# Fitting a minibinder to a peptidase C39 domain

One isoleucine, set in a strand of the target, lay where a strand and a helix of the starting binder both made contact. The target was a cysteine peptidase family C39 domain-containing protein from Pseudomonadota, and the binder had 91 residues.

Target: MSVEDLAAATSKGKPAIVAMKLDRGGHAVVVDGITVRNGKIVVAIRDPALGRQYFTPIDEFKSKFMGQAIITSPKKS

Starting binder: QPILEYDLTVKDKKKNLSEKEKRRFIKMAVIGMYGILGEKIKGADPSDLVFVGDNEVVTPDGHRWTVTRLSKNVFRIVRRNVINTMTFPEN

Here is the predicted structure of the unmutated complex.
């Protein structure tokens, strides 16, 4: 899955669960979407293991993104 | 009691996933669901989650997640709001 595909999938308010490379191996985070901050394209991330929410520059995200994603669809709203 | 039910679509370059790879995706999905729900599962990685049989994952907080395969790349997870009294040993 490309970053462009991820942007399209999350643009409808559906967060995605993605695998990211870390020094200790793969790590699951939530991508809320891709947006612009201070003139730069960034990825909005929630990390449930750290309990943190942050923005990552898109080039940094691309270097760590393993290309694996899970698109979520709630059955009840 | 509310039941949490999500349909999850796996996106991966590899079209044919082994059973081990599928279990890893399911565990990754359960961890990610805590981020989506705004709940914490601090310090957890896939090795901290336990399958009970083929269709159930238990998280360190004691929740049970039922997994149903809908198609080749789509599965459904359901979390029942009943927490079992079992605890995992410390790592």
């Amino acid at each position: 899955m490309s970053v462009e595909d991820l942007a399209a999938a999350t643009s409808k308010g559906k967060p995605a669960i993605v695998a990211m490379k870390l020094d200790r191996g793969g790590h699951a985070v939530v991508v809320d979407g891709i947006t612009v901050r201070n003139g730069k394209i960034v990825v909005a991330i929630r990390d449930p293991a750290l309990g943190r929410q942050y923005f990552t520059p898109i080039d940094e995200f691309k270097s760590k993104f393993m290309g694996q994603a899970i698109i979520t669809s709630p059955k009840k709203s | 009691q509310p039941i949490l039910e999500y349909d999850l679509t796996v996106k991966d370059k590899k079209k044919n996933l082994s059973e081990k790879e599928k279990r890893r995706f399911i565990k990754m999905a359960v961890i990610g669901m805590y981020g989506i729900l705004g709940e914490k599962i601090k310090g957890a990685d896939p090795s901290d989650l336990v399958f009970v049989g083929d269709n159930e994952v238990v998280t360190p907080d004691g929740h049970r997640w039922t997994v149903t395969r809908l198609s080749k790349n789509v599965f459904r997870i359901v979390r029942r709001n009943v927490i079992n009294t079992m605890t995992f040993p410390e790592n």

All structures and outcomes here were computed, with no experimental check. Each step made two replacements in the baseline, the best binder so far.

## Step 1: Positions 6 and 45

Tryptophan went in place of Tyr6, which packed on target Pro74, and asparagine in place of Asp45, a loop residue without steady contact. The model suggested greatly enhanced recognition, and this became the baseline.

Trp6 spread across target Thr72, Ser73 and Pro74, while Asn45 hydrogen-bonded to the backbone of target Arg24 and Gly26. The broader ring and the amide, which can donate hydrogen bonds, may both have helped.

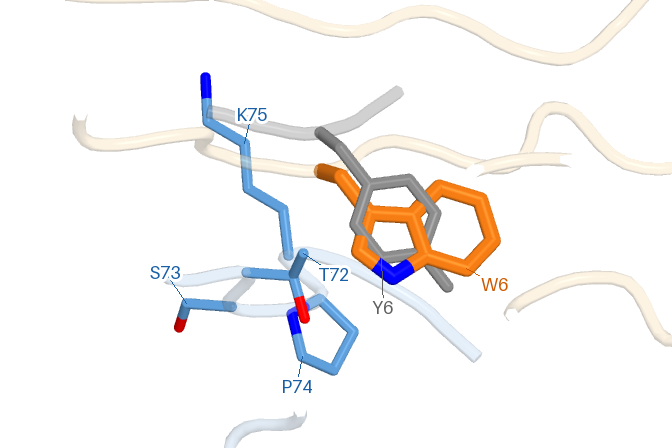
Tryptophan in place of Tyr6 near target Thr72 to Lys75, with the old side chain gray, the new orange and the target's residues blue. Throughout, dashed lines are the polar contacts of just the one model drawn; the description keeps to bonds found in a majority of the models.

## Step 2: Positions 35 and 78

Alanine replaced helix residue Gly35, whose backbone hydrogen-bonded to target Arg46, and arginine replaced Val78, which lacked steady contact. The pair was predicted to help binding and was carried forward.

Ala35 kept the bond and packed on target Val30 and Pro48, plausibly filling a small nonpolar gap. Arg78 made no steady contact, though its contribution was not isolated.

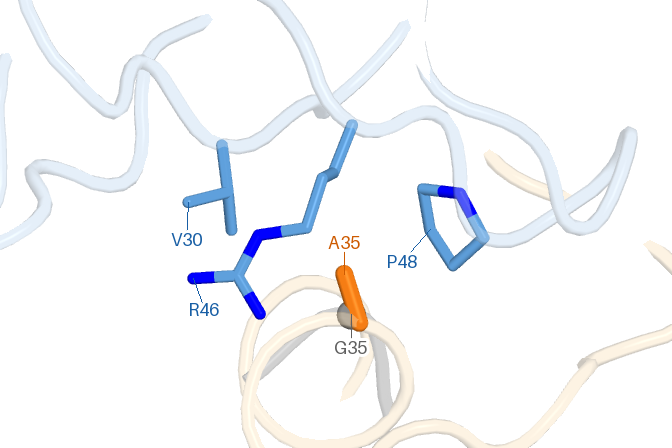
Alanine in place of Gly35, with target Val30, Arg46 and Pro48.

## Step 3: Positions 9 and 35

Isoleucine replaced Thr9, backbone-paired with target Ile71, and threonine replaced Ala35, which rested on target Val30 and Pro48. Introducing them lowered predicted binding.

Ile9 kept the pairing. Thr35 packed on target Val30 and Arg46, while binder Lys40 and Ile41 lost their contacts. The branched side chain may have displaced their loop.

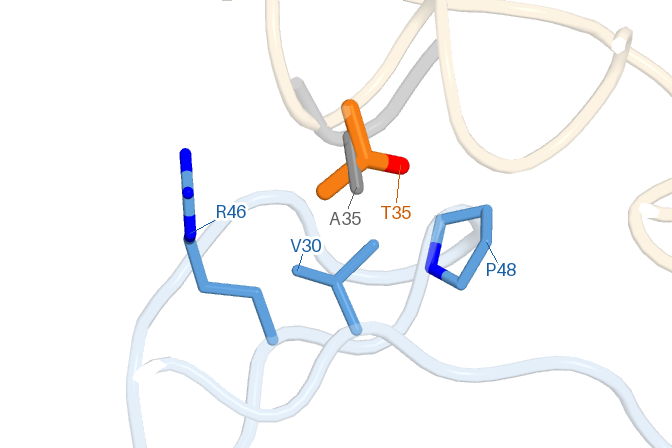
Threonine in place of Ala35, with target Val30, Arg46 and Pro48.

## Step 4: Positions 13 and 85

Phenylalanine replaced Lys13 and leucine replaced Thr85, which grazed target Met1 and Lys75, respectively. Predicted affinity fell sharply.

Phe13 packed on target Met1 and Gly67, and Leu85 had no steady partner. Several contacts along the binder's first strand disappeared, perhaps reflecting a shift.

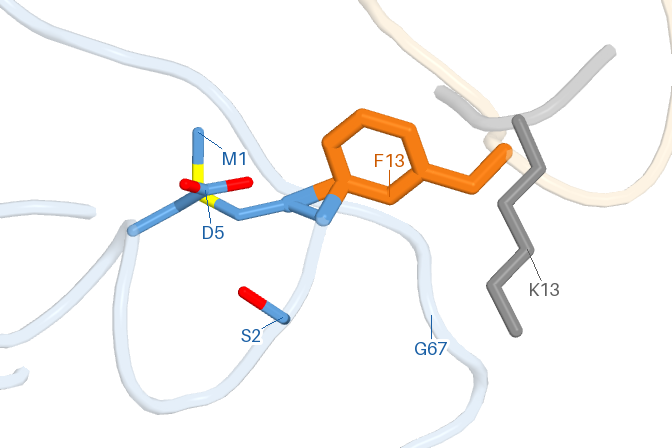
Phenylalanine in place of Lys13, with target Met1, Ser2, Asp5 and Gly67.

## Step 5: Positions 34 and 36

Aspartate replaced Tyr34, which brushed target Pro48, and leucine replaced Ile36, which packed on target Pro15, Val30 and Thr72. The modelled interaction was much weaker than the baseline's.

Leu36 kept those partners, but Asp34 had none, and binder Ala35 lost its bond to target Arg46. Either replacement could have unsettled the helix.

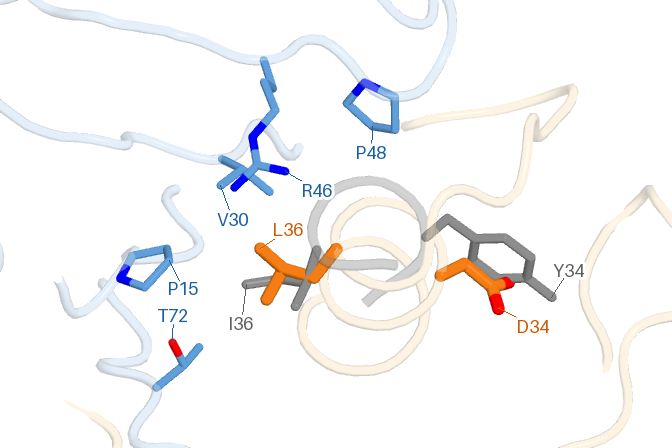
Aspartate in place of Tyr34 and leucine in place of Ile36, with target Pro15, Val30, Arg46, Pro48 and Thr72.

## Step 6: Positions 5 and 24

Lysine replaced Glu5, salt-bridged to target Lys75, and glutamate replaced Arg24, which skimmed target Gly26, Met66 and Gln68. The model suggested essentially unchanged recognition, so the baseline stayed.

Lys5 lost the bridge but kept backbone pairing and packing with Lys75, and Glu24 had no steady contact. Neither original charge seemed essential.

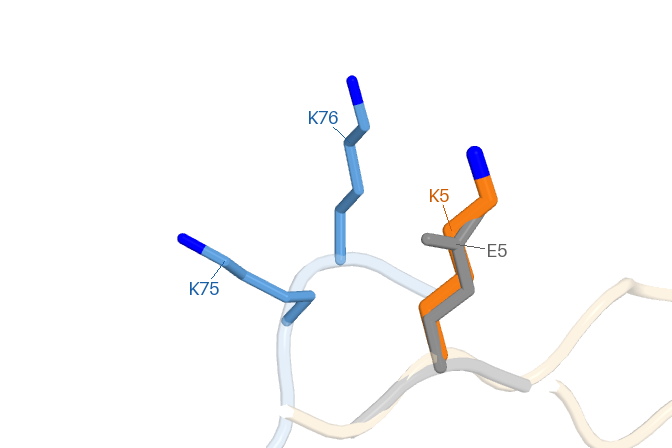
Lysine in place of Glu5, with target Lys75 and Lys76.

## Step 7: Positions 13 and 24

Leucine went in place of Lys13 and lysine in place of Arg24, both only lightly touching the target. The pair was predicted to hinder binding severely.

Leu13 had no steady contact, Lys24 grazed target Gly26, and binder Met28 left target Val18 and Ile70. As in step 4, a hydrophobic residue at loop position 13 was a possible cause.

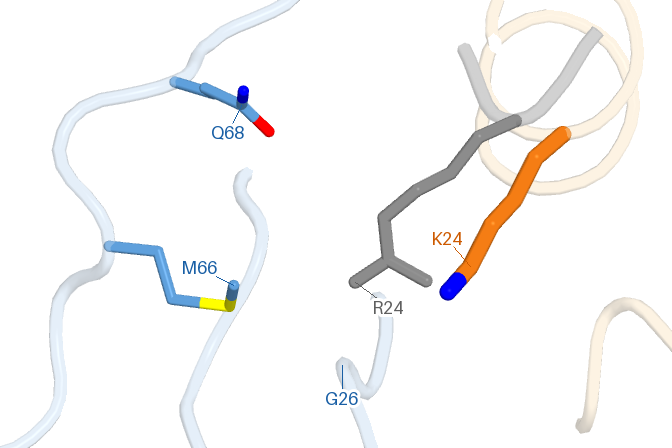
Lysine in place of Arg24, with target Gly26, Met66 and Gln68.

## Step 8: Positions 6 and 36

Aspartate replaced Trp6, which covered target Ser73 and Pro74, and glutamate replaced Ile36 on its largely nonpolar patch. Introducing them reduced predicted binding.

Asp6 made only glancing contact, and Glu36 traded its packing for a salt bridge with target Arg46. That bridge apparently could not repay the lost packing.

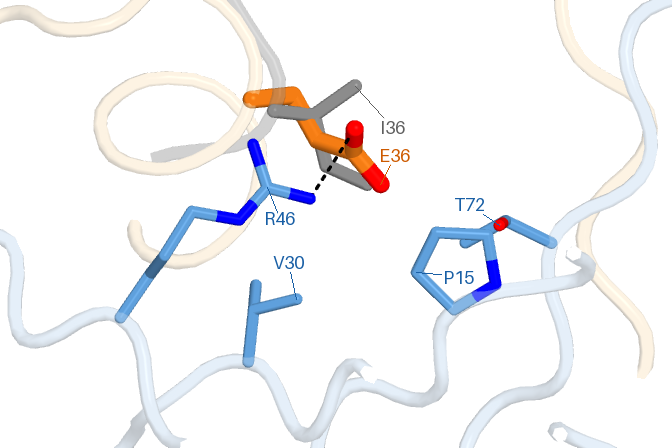
Glutamate in place of Ile36, with target Pro15, Val30, Arg46 and Thr72.

## Step 9: Positions 8 and 28

Proline replaced Leu8, which packed on target Ile70 and Thr72, and phenylalanine replaced Met28, which lay on target Val18, Ala19 and Ile70. Computed affinity dropped steeply.

Pro8 had no steady contact, and Phe28 lay instead on target Gly26, His27 and Ala28. Both had left Ile70, and proline probably also distorted the strand.

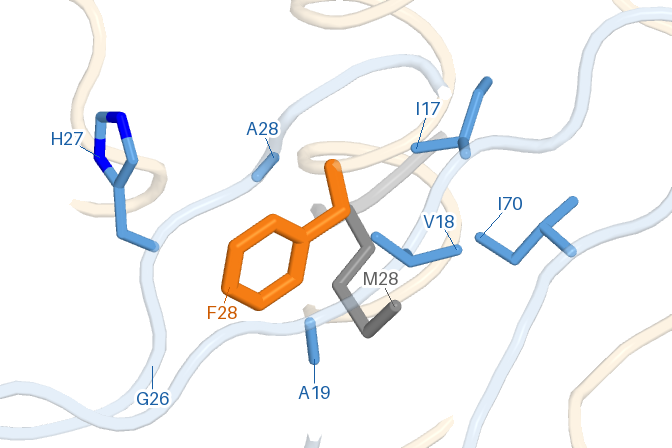
Phenylalanine in place of Met28, with target Ile17 to Ala19, Gly26 to Ala28, and Ile70.

## Step 10: Positions 25 and 32

Isoleucine replaced Phe25, which packed on target Gln68 and Ile70, and serine replaced Gly32, just touching target Ile17 and Val30. The predicted interaction was far weaker than the baseline's.

Ile25 kept both partners and Ser32 packed on Ile17, while binder Met28 lost target Val18. Losing the ring or crowding the helix face may have been responsible.

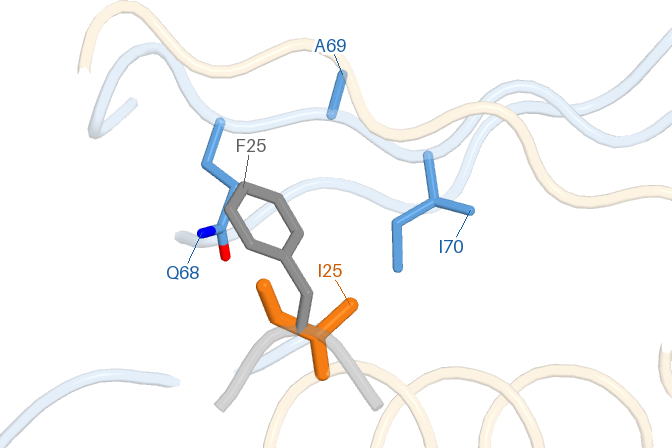
Isoleucine in place of Phe25, with target Gln68, Ala69 and Ile70.

## Step 11: Positions 7 and 13

Glutamate replaced Asp7, backbone-paired with target Ser73 and salt-bridged to target Lys75, and arginine replaced Lys13, near target Met1. The model suggested little effect on recognition, and neither was kept.

Glu7 retained the pairing without the bridge, and Arg13 still grazed Met1. Preserving the backbone bond and both charges apparently sufficed.

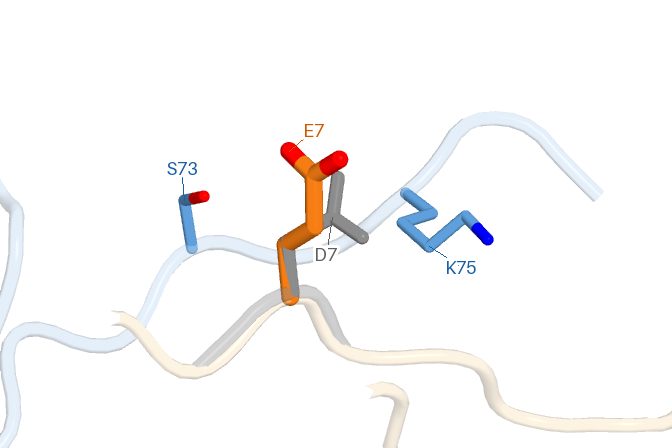
Glutamate in place of Asp7, with target Ser73 and Lys75.

## Step 12: Positions 11 and 28

Arginine replaced Lys11, which packed on target Met1 and Ile71, and histidine replaced Met28, which touched target Val18, Ala19 and Ile70. The pair was predicted to hinder binding.

Arg11 lost Ile71, and His28 packed only on target Ala19 and Ala28. A polar ring probably suited this surface less than flexible methionine did.

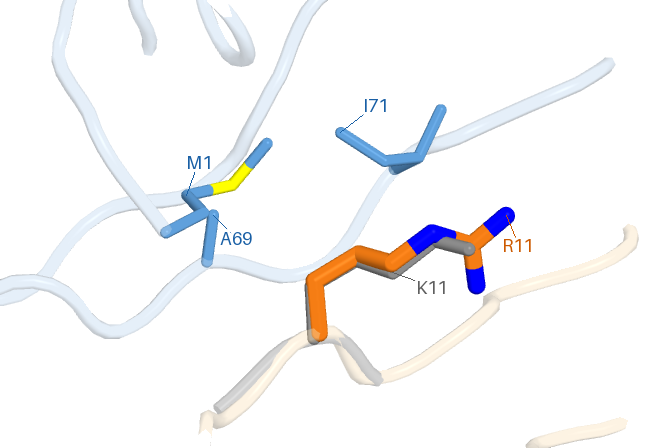
Arginine in place of Lys11, with target Met1, Ala69 and Ile71.

## Step 13: Positions 25 and 86

Methionine went in place of Phe25 and arginine in place of Met86, both of which packed on target Ile70. Introducing them greatly lowered predicted binding.

Met25 kept its partners and added target Ala69, but Arg86 had no steady contact. The cost may have come from thinning the nonpolar cover over Ile70.

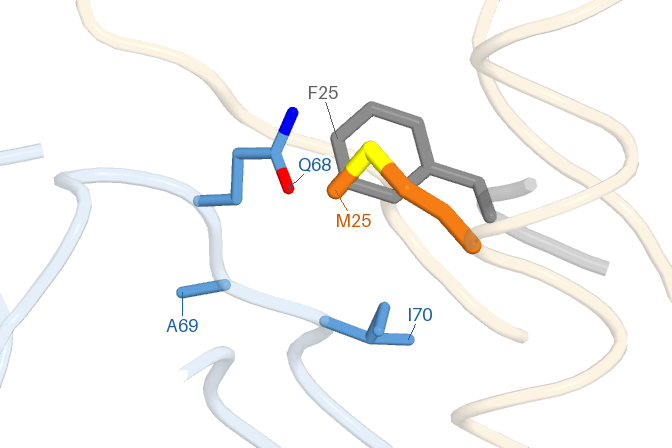
Methionine in place of Phe25, with target Gln68, Ala69 and Ile70.

## Step 14: Positions 39 and 46

Methionine replaced Glu39 and alanine replaced Pro46, loop residues that brushed target Pro48 and Gly26, respectively. Predicted affinity stayed about level, and the baseline was retained.

Both contacts remained faint, which likely explained the tolerance, although binder Asn45 lost its bond to Gly26.

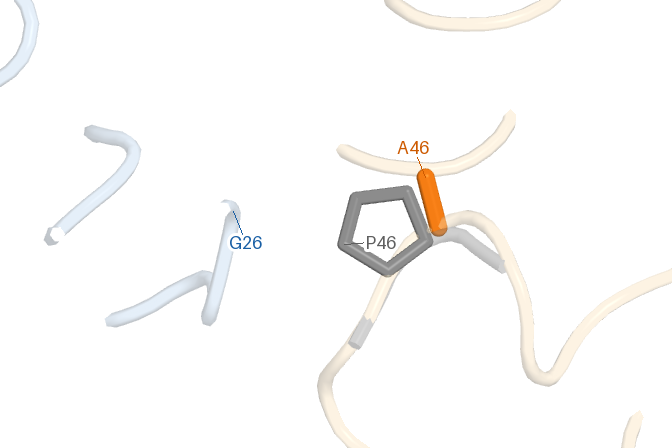
Alanine in place of Pro46, with target Gly26.

## Step 15: Positions 5 and 45

Tyrosine replaced Glu5, partner of target Lys75, and glutamine replaced Asn45, hydrogen-bonded to target Arg24 and Gly26. The computed interaction was weaker than the baseline's.

Tyr5 kept the backbone pairing and reached target Ser77, whereas Gln45 lost both bonds. Since position 5 had tolerated change in step 6, the longer amide was the likelier cause.

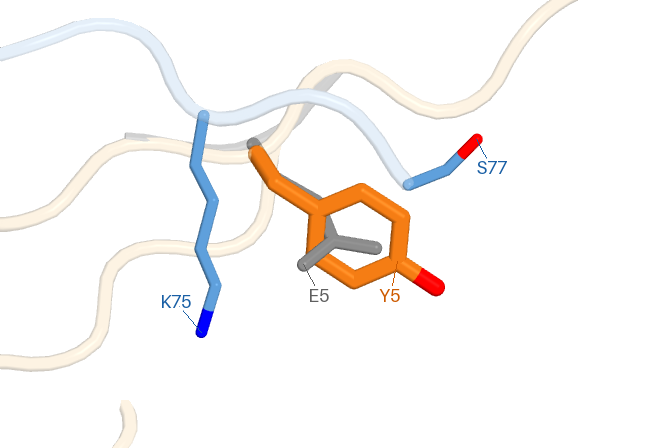
Tyrosine in place of Glu5, with target Lys75 and Ser77.

## Step 16: Positions 31 and 35

Phenylalanine replaced Ile31, which packed on target Ala28, and valine replaced Ala35, on target Val30 and Pro48. The model suggested poorer recognition.

Phe31 moved to Pro48, and Val35 added packing on target Arg46. Binder Lys40 and Ile41 detached as in step 3, again suggesting too little room for branching at position 35.

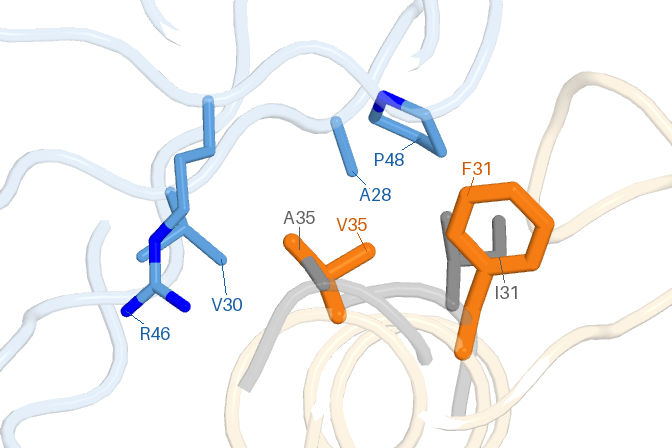
Phenylalanine in place of Ile31 and valine in place of Ala35, with target Ala28, Val30, Arg46 and Pro48.

## Step 17: Positions 32 and 44

Tyrosine replaced Gly32, near target Ile17 and Val30, and histidine replaced Ala44, which packed on target His27 and backbone-paired with target Ala28. The pair was predicted to hinder binding badly.

Tyr32 packed on Ile17 and Val30, but His44 touched only target Ala49, and binder positions 28, 31 and 35 lost contacts. The rings probably wedged the surfaces apart.

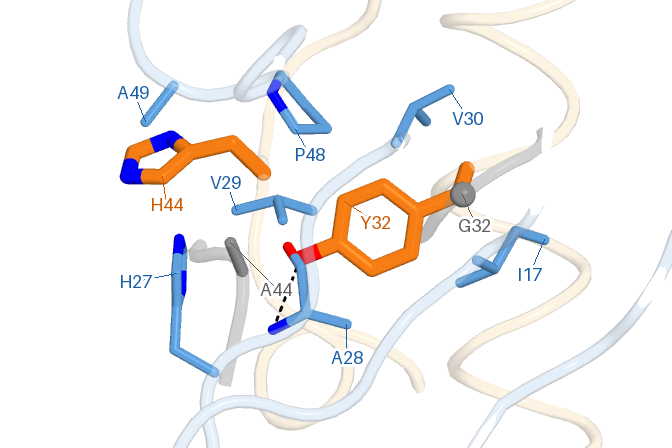
Tyrosine in place of Gly32 and histidine in place of Ala44, with target Ile17, His27 to Val30, Pro48 and Ala49.

## What the target wants

The best design came from step 2 and carried Trp6, Ala35, Asn45 and Arg78. It was predicted to bind far better than the start, with a confidently modelled interface.

Final binder: QPILEWDLTVKDKKKNLSEKEKRRFIKMAVIGMYAILGEKIKGANPSDLVFVGDNEVVTPDGHRWTVTRLSKNVFRIRRRNVINTMTFPEN

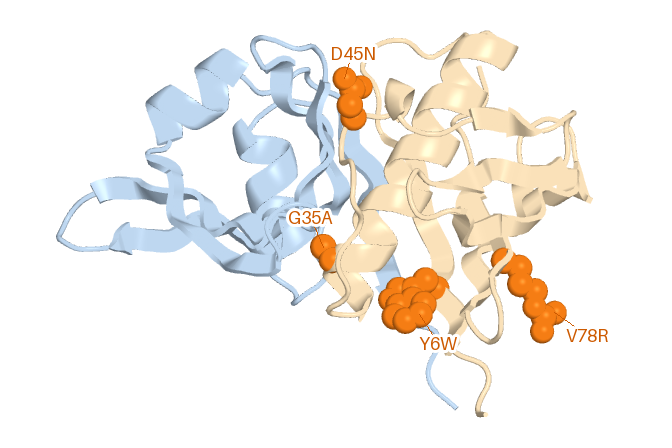
The final complex, with the target pale blue, the binder pale orange and side chains differing from the start as orange spheres.

Because replacements came in pairs, preferences at single positions remain inferences. The predictions favored a binder strand pairing through positions 5, 7, 9 and 11 with target Lys75, Ser73, Ile71 and Ala69, with a broad aromatic at 6. Salt bridges to Lys75 appeared dispensable.

They also favored nonpolar cover, with binder Leu8, Phe25, Met28 and Met86 around target Ile70, and binder Ile36 over target Pro15, Val30 and Thr72. Small side chains suited binder positions 32, 35 and 44, a short amide suited 45, and a basic residue suited 13. The predictions argued against proline in the pairing strand, charge in place of nonpolar packing, hydrophobic residues at 13, and extra bulk where the surfaces already met.